The target was a GCN5-related N-acetyltransferase from Herpetosiphon: MQLSTERGDLTLRAAQTDEWQAYRRLRLMALQQHPSFFGSDYAQNAAEPDRYWQERMANLDPTKQQTFVAVHESQFVAMVGIRRFTDPKSSHQADIWGVYTDPNWRGNGLSRQLLGMAEAWAWQQSVQIIRLAVNVANTSAIQLYTRCGYAVYGVEPMAIYYEGIYHDELLMTKKNIQHRTDLD

The starting minibinder was: MKEIIVSGGMDEDELDKIIDKLFELLKEEYPWADDNLIGSLLKAIFTPHPDDDDDDDYTYEFGDIVVKVKGFKPNKNVLELLKKILKKKR

Predicted complex (target, then binder):
């Protein structure tokens, strides 16, 4: 998908296995800017050697997970990750993770577009329900997910501990439209 | 009785102002409740959801506060969660 913006042209697509440097850059930026919004630790991830990032990208099974990205001149400026659950009893489920847009590229609807792409990929894989967790303080993401059709089903207390503070998360789901029932 | 009106046609800025007003009213009525949870749940309840488009109006009561919702039906499960949080002492 192509998108023109005031800051330049963007390509929205799945990340490729040889793009580990672009992925690392954006991932570390997200963890540094919003350490309580993501479960992964910045310092731990920043200390990983190049081969860690290379192997992580090289070992992706595209039927089990995808990372959708907005690309400007070979750099990633936004991302949405999605992965299926691995156990046979739960493989109808997927979770969204790592939703982030570079601050310089916000206001272009990138997270919404990338979410739509991740969801379409999941529905094509016969996923029946998509789950996510969002920090209760991240009100803009909560509104984005709600407008995209996600609904809260619970609160996970003390989901993240960072710098002496426990952070609760909202738990949200979106069901596959073909499997929704009148009982909802 | 204080009255708040939320419409499915509101833009994000209008919606945020209405939700902020509702949050302050709930904080006055339920001073023991967790502020962060109230705020996040209000955003989840009163932001329009695409599956909840509706021609009907809905009315909800929180103590002396009356909330009228036009053009969508808030998620009932999230409303029930909010009610539980408002009853809980911290």
């Amino acid at each position: 998908m192509q998108l023109s913006t005031e800051r330049g042209d963007l390509t929205l697509r799945a990340a490729q296995t040889d793009e580990w440097q672009a992925y690392r850059r954006l991932r570390l930026m997200a963890l540094q800017q919003h350490p309580s919004f993501f479960g992964s630790d910045y310092a731990q991830n920043a200390a990983e050697p190049d081969r860690y990032w290379q192997e992580r990208m090289a070992n992706l099974d595209p039927t089990k997970q995808q990372t959708f990205v907005a690309v400007h001149e070979s750099q990633f400026v936004a991302m949405v990750g999605i992965r299926r659950f691995t156990d046979p009893k739960s493989s109808h489920q997927a979770d969204i993770w790592g939703v982030y847009t570079d601050p310089n590229w916000r206001g272009n609807g990138l997270s919404r577009q990338l979410l739509g792409m991740a969801e379409a990929w999941a529905w094509q894989q016969s996923v029946q329900i998509i789950r996510l967790a969002v920090n209760v303080a991240n009100t803009s993401a909560i509104q984005l997910y709600t407008r995209c059709g996600y609904a809260v089903y619970g609160v996970e207390p003390m989901a993240i501990y960072y710098e002496g503070i426990y952070h609760d998360e909202l738990l949200m789901t979106k069901k596959n439209i073909q499997h929704r029932t009148d009982l909802d | 009785m204080k009255e708040i009106i939320v419409s499915g046609g509101m833009d994000e800025d209008e919606l945020d102002k209405i939700i902020d007003k509702l949050f302050e009213l709930l904080k006055e009525e339920y001073p023991w409740a967790d502020d962060n949870l109230i705020g996040s749940l209000l955003k989840a309840i009163f932001t329009p959801h695409p599956d909840d488009d509706d021609d009907d109006d809905y009315t909800y009561e929180f103590g002396d506060i009356v909330v009228k919702v036009k053009g969508f039906k808030p998620n009932k499960n999230v409303l029930e969660l909010l009610k539980k949080i408002l009853k809980k002492k911290r």

None of these binders was made or assayed; all structures and effects on binding are computed predictions.

## Variant 1: L37D and P50S

Binder Leu37, in helix 2, rested against target Val155, and the binder's loop residue Pro50 lay against target Arg147 and Gly149. If L37D and P50S were made together, binding would probably be severely compromised. The variant could not be placed reliably on the target. A charge beside a hydrophobic valine and a loop loosened by losing its proline were both possible causes. The starting design remained the parent.

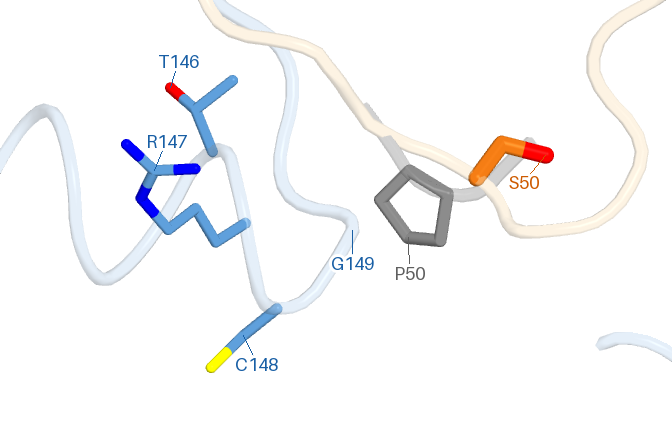
P50S overlaid on the parent's pose near target Thr146, Arg147, Cys148 and Gly149, with the old side chain gray, the new one orange and target residues blue. In every panel, a dashed line is a polar contact in that particular model; the text follows the consensus of the predictions, so the two can differ.

## Variant 2: D51N and L81R

Binder Asp51, in a loop, had no lasting contact with the target, while Leu81 in helix 3 sat against target Gly154. The interface after D51N and L81R was plausibly less stable, and no dependable pose emerged. A long, charged arginine may have suited the strand surface at Gly154 poorly, though the swaps were not separated. Neither was kept.

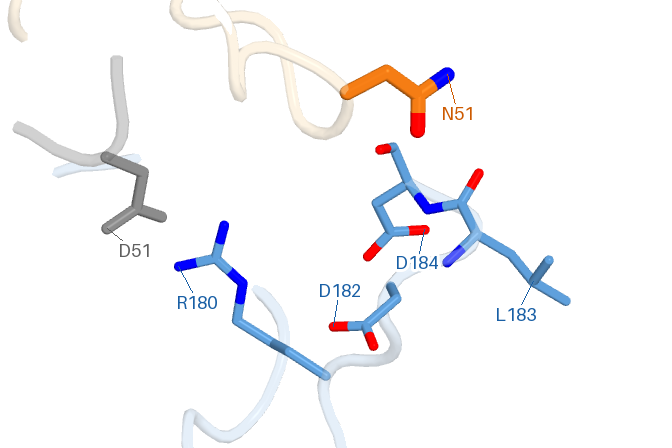
D51N overlaid on the parent's pose, with target Arg180, Asp182, Leu183 and Asp184.

## Variant 3: P48V and L81T

The binder's loop residue Pro48 only grazed target Thr146 and Arg147, and binder Leu81 still lay against target Gly154. Bottom line on P48V with L81T: poorer predicted binding. The binding mode was again uncertain. Position 81 may have disliked a polar group, or the loop may have needed the stiffness of proline. Both swaps were dropped.

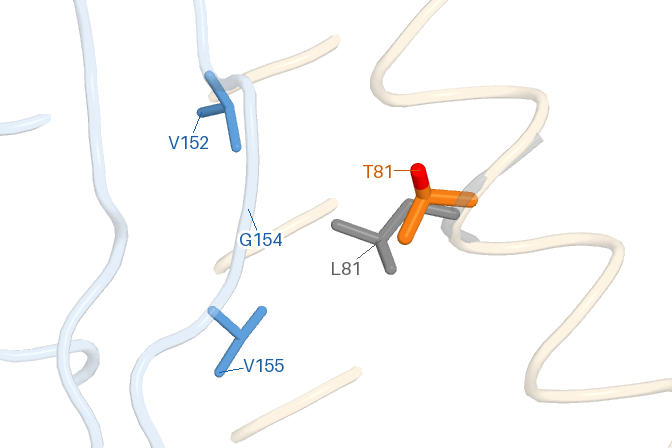
L81T overlaid on the parent's pose, with target Val152, Gly154 and Val155.

## Variant 4: S40F

Binder Ser40, in helix 2, nestled against target Val136 and Leu170. If S40F were made, binding would probably be compromised. No trustworthy pose was found. Although these neighbours were hydrophobic, the helix likely sat too close to them to admit an aromatic ring. The parent kept its serine.

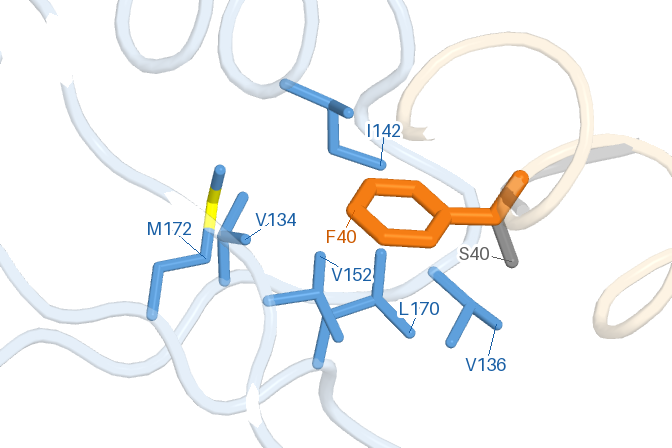
S40F overlaid on the parent's pose, among target Val134, Val136, Ile142, Val152, Leu170 and Met172.

## Variant 5: V78S

Binder Val78, in helix 3, leaned on Val152 in a target strand. The interface after V78S was plausibly more stable. Ser78 only brushed Val152, so the contacts alone did not explain the gain. A small polar side chain may have been easier to seat beside the strand's backbone than a branched one. This variant became the parent.

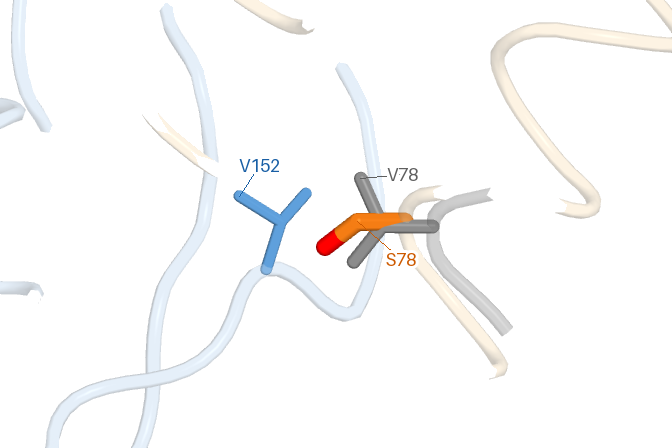
V78S beside target Val152.

## Variant 6: K43I

Binder Lys43, in helix 2, lay against Thr139 and Gln143 of a target helix. Bottom line on K43I: improved predicted binding. Ile43 kept those neighbours and also reached target Ile142, while binder Asp16 lost its hydrogen bond to target Gln143. Replacing a flexible, charged side chain with hydrophobic packing against Ile142 probably outweighed that loss. K43I was carried forward.

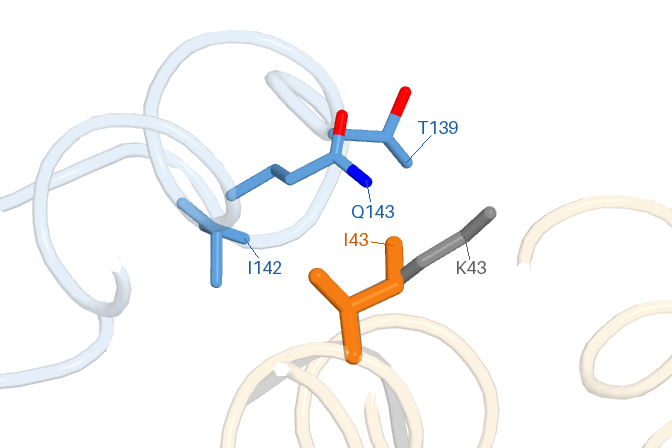
K43I with target Thr139, Ile142 and Gln143.

## Variant 7: T47V and H49L

In the binder loop after helix 2, Thr47 touched target Thr146 and Arg147, and His49 touched target Gly149. If T47V and H49L were made, binding would probably be badly compromised. Yet Val47 kept the same partners, Leu49 met both Thr146 and Gly149, and binder Asp16 regained its hydrogen bond to target Gln143. These contacts did not account for the drop; the loop may have needed its polar groups to hold its shape. The parent stood.

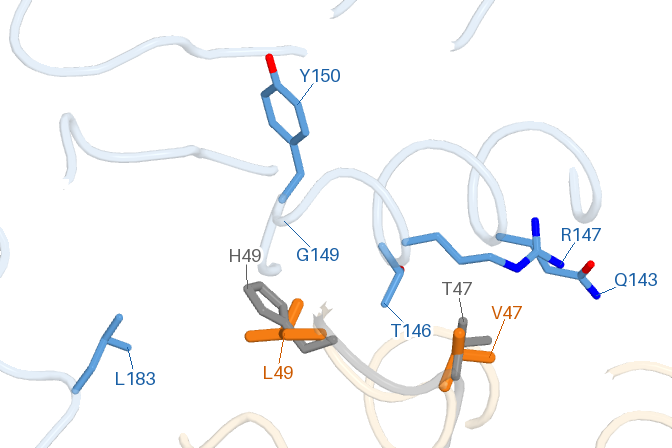
H49L and T47V with target Gln143, Thr146, Arg147, Gly149, Tyr150 and Leu183.

## Variant 8: L15H

Binder Leu15, in helix 1, made only glancing contact with target Gln143 and Arg147. The interface after L15H was plausibly about as stable as before. His15 skimmed Gln143 alone. The position was probably too peripheral for this change in polarity to matter, and the swap was not adopted.

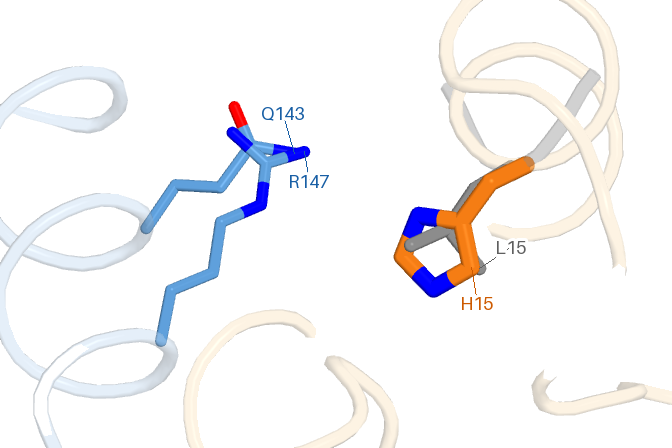
L15H near target Gln143 and Arg147.

## Variant 9: K73R and N77I

The binder's loop residue Lys73 rested on target Asp184, and Asn77 in helix 3 just reached target Val152. Bottom line on K73R with N77I: predicted binding essentially unaffected. Arg73 grazed target Asp182 and Leu183, Ile77 settled against target Tyr153 and Asp184, and binder Asp16 hydrogen-bonded to target Gln143. Contacts at the target's C-terminal end, which may be mobile, perhaps counted for little. The parent was unchanged.

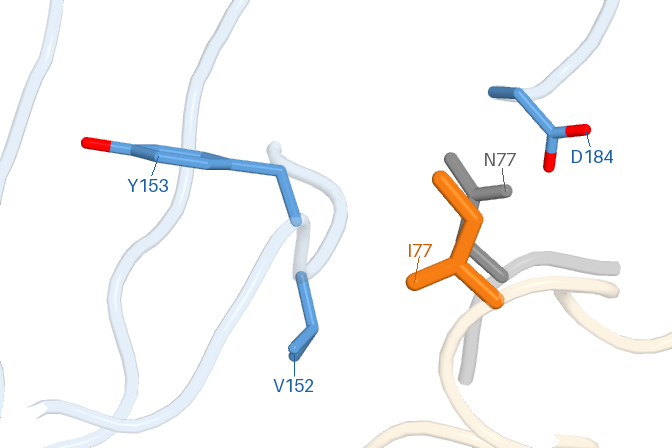
N77I with target Val152, Tyr153 and Asp184.

## Variant 10: P74W

Binder Pro74, in the loop before helix 3, had no consistent target contact. If P74W were made, binding would probably be greatly compromised. Trp74 found no steady partner either, but the pose shifted. Binder Trp32 met target Val155, while binder Leu37 touched target Val136 and binder Ser40 hydrogen-bonded to its backbone. Binder Asp34 moved away from the like charge of target Asp168.

However, binder Ser40 lost target Leu170, and binder Ile43 lost target Ile142. The proline may have shaped the binder so that helix 2 could reach this hydrophobic surface. It stayed in the parent.

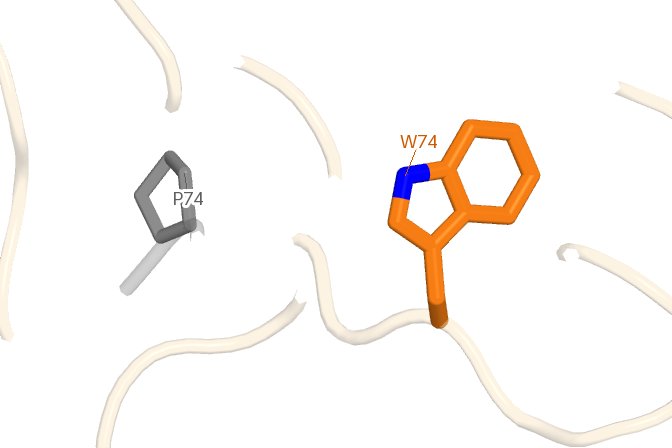
P74W with the old binder overlaid on the new pose and no target residue near enough to draw.

## Variant 11: S78K

Binder Ser78 lightly touched target Val152. The interface after S78K was plausibly much less stable. Lys78 lay against target Ala151 instead, and binder His49 gained a hydrogen bond to the backbone of target Tyr150. With serine ahead of both valine and lysine, the likely lesson was that this spot beside the strand had little room. Ser78 was retained.

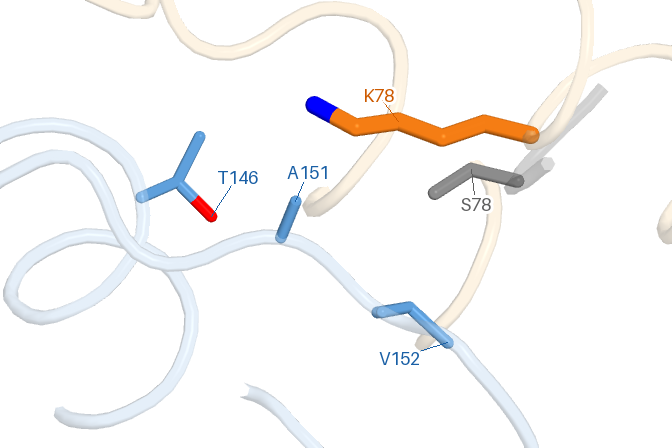
S78K with target Thr146, Ala151 and Val152.

## Variant 12: S40L and N77I

Binder Ser40 sat against target Val136 and Leu170, and binder Asn77 was at the fringe of target Val152. Bottom line on S40L with N77I: far poorer predicted binding. The complex had no well-defined arrangement. N77I had been tolerated alongside K73R, so suspicion fell on Leu40, which may have crowded the site as phenylalanine seemed to. Neither swap was kept.

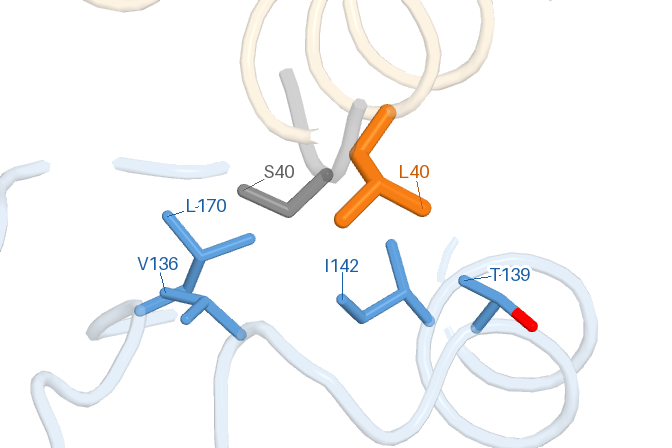
S40L with target Val136, Thr139, Ile142 and Leu170.

## Variant 13: L81V and K89G

Binder Leu81 rested on target Gly154, while Lys89, near the binder's C-terminus, had no regular partner on the target. If L81V and K89G were made, binding would probably be improved. Val81 lay against target Val152 and Tyr153, and Gly89 remained out of steady contact. Binder Leu41 now reached target Leu170, and binder Ser78 hydrogen-bonded to the backbone of target Val152.

A shorter hydrophobic side chain may have let helix 3 settle onto the strand. Threonine, similar in shape but polar, had been part of a variant predicted to bind worse, although no swap at position 81 was examined alone. Both L81V and K89G entered the parent.

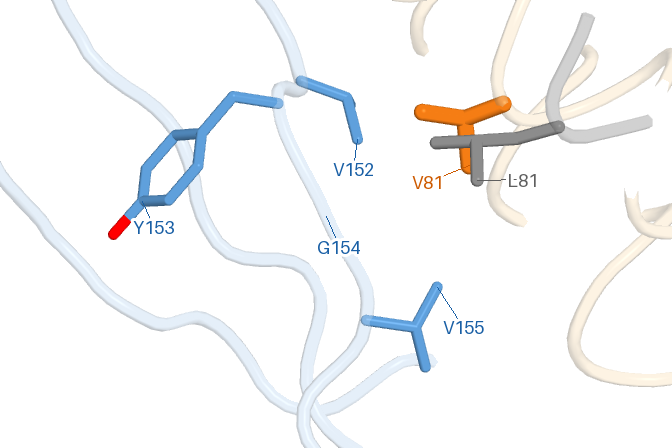
L81V along target Val152, Tyr153, Gly154 and Val155.

## Variant 14: E12R and S40T

Binder Glu12, in helix 1, was in slight contact with target Arg147, and binder Ser40 still lay against target Val136 and Leu170. The interface after E12R and S40T was plausibly far less stable, with no reliable placement of the binder. Arg12 could have repelled Arg147, and threonine's extra methyl could have overfilled the space at position 40. Either might have been responsible, and both were discarded.

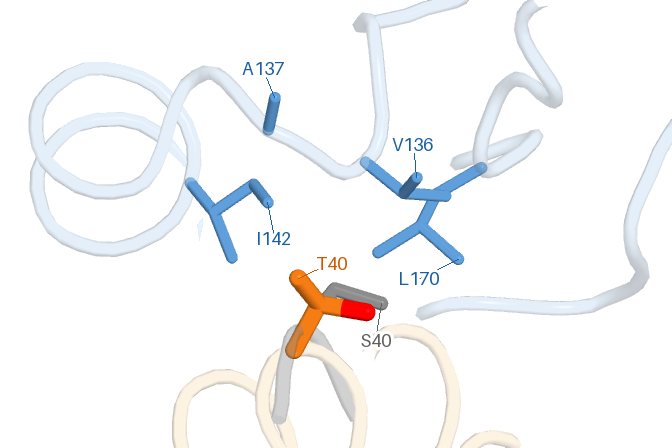
S40T with target Val136, Ala137, Ile142 and Leu170.

## Variant 15: S40A and I85V

Binder Ser40 faced target Val136 and Leu170, whereas Ile85 in helix 3 made no sustained target contact. Bottom line on S40A with I85V: improved predicted binding. Ala40 kept the same neighbours, and Val85 stayed clear of the interface. Alanine favors helices and removes a hydroxyl from hydrophobic surroundings without adding bulk, which could explain why it fared differently from the larger residues tried here. An indirect contribution from I85V could not be excluded. Both swaps were carried forward.

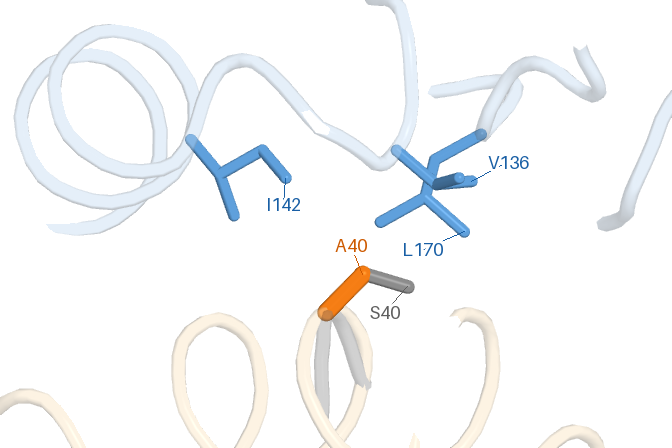
S40A with target Val136, Ile142 and Leu170.

## Variant 16: E12D and D64G

In this parent, binder Glu12 formed a salt bridge with target Arg147, and the binder's loop residue Asp64 had no stable target contact. If E12D and D64G were made, binding would probably be nearly untouched. Asp12 preserved the salt bridge and Gly64 found no steady partner, while binder His49 lost contact with Arg147. Either acidic side chain seemed able to pair with the arginine. The parent was retained.

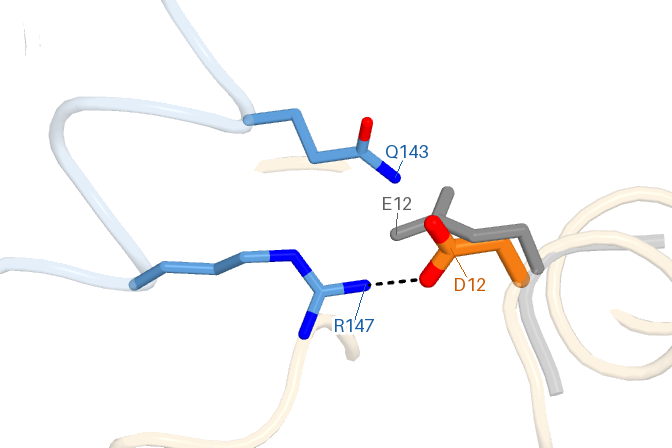
E12D with target Gln143 and Arg147.

## What the predictions favored

The best design was variant 15, which carried S40A, K43I, V78S, L81V, I85V and K89G. It had a confidently modelled interface and was predicted to bind far better than the start.

Its sequence was: MKEIIVSGGMDEDELDKIIDKLFELLKEEYPWADDNLIGALLIAIFTPHPDDDDDDDYTYEFGDIVVKVKGFKPNKNSLEVLKKVLKKGR

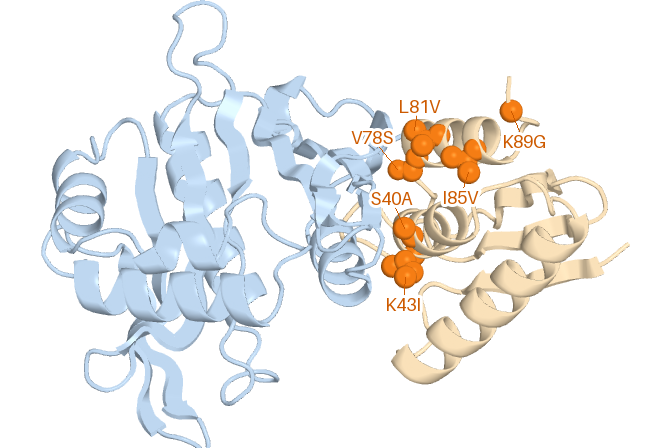
The whole final complex, with the target pale blue, the binder pale orange and side chains differing from the start as orange spheres.

The predictions favored a close, hydrophobic fit of binder helix 2. Position 40 suited a very small side chain, alanine in the best design, against target Val136 and Leu170. Position 43 suited isoleucine against target Thr139, Ile142 and Gln143. Binder Leu37 covered target Val155, and binder Leu41 met target Val152 and Leu170.

In helix 3, they favored compact residues along the target strand. Binder Ser78 was small enough to hydrogen-bond to target Val152, including backbone to backbone, and binder Val81 offered a short hydrophobic group to target Val152 and Tyr153. Just before that helix, binder Asn75 rested on target Ala151. Around target Arg147, the favored arrangement was an acid at binder position 12, with the original loop residues Thr47, His49 and Pro50 against the arginine.

The clearest things to avoid, each seen as a single swap, were an aromatic ring at binder position 40, lysine at 78 and tryptophan in place of Pro74. Paired swaps also argued, less firmly, against anything larger than serine at 40, a charge at 37, polar or charged residues at 81, a positive charge at 12, hydrophobic replacements at 47 and 49, and the loss of Pro48 or Pro50.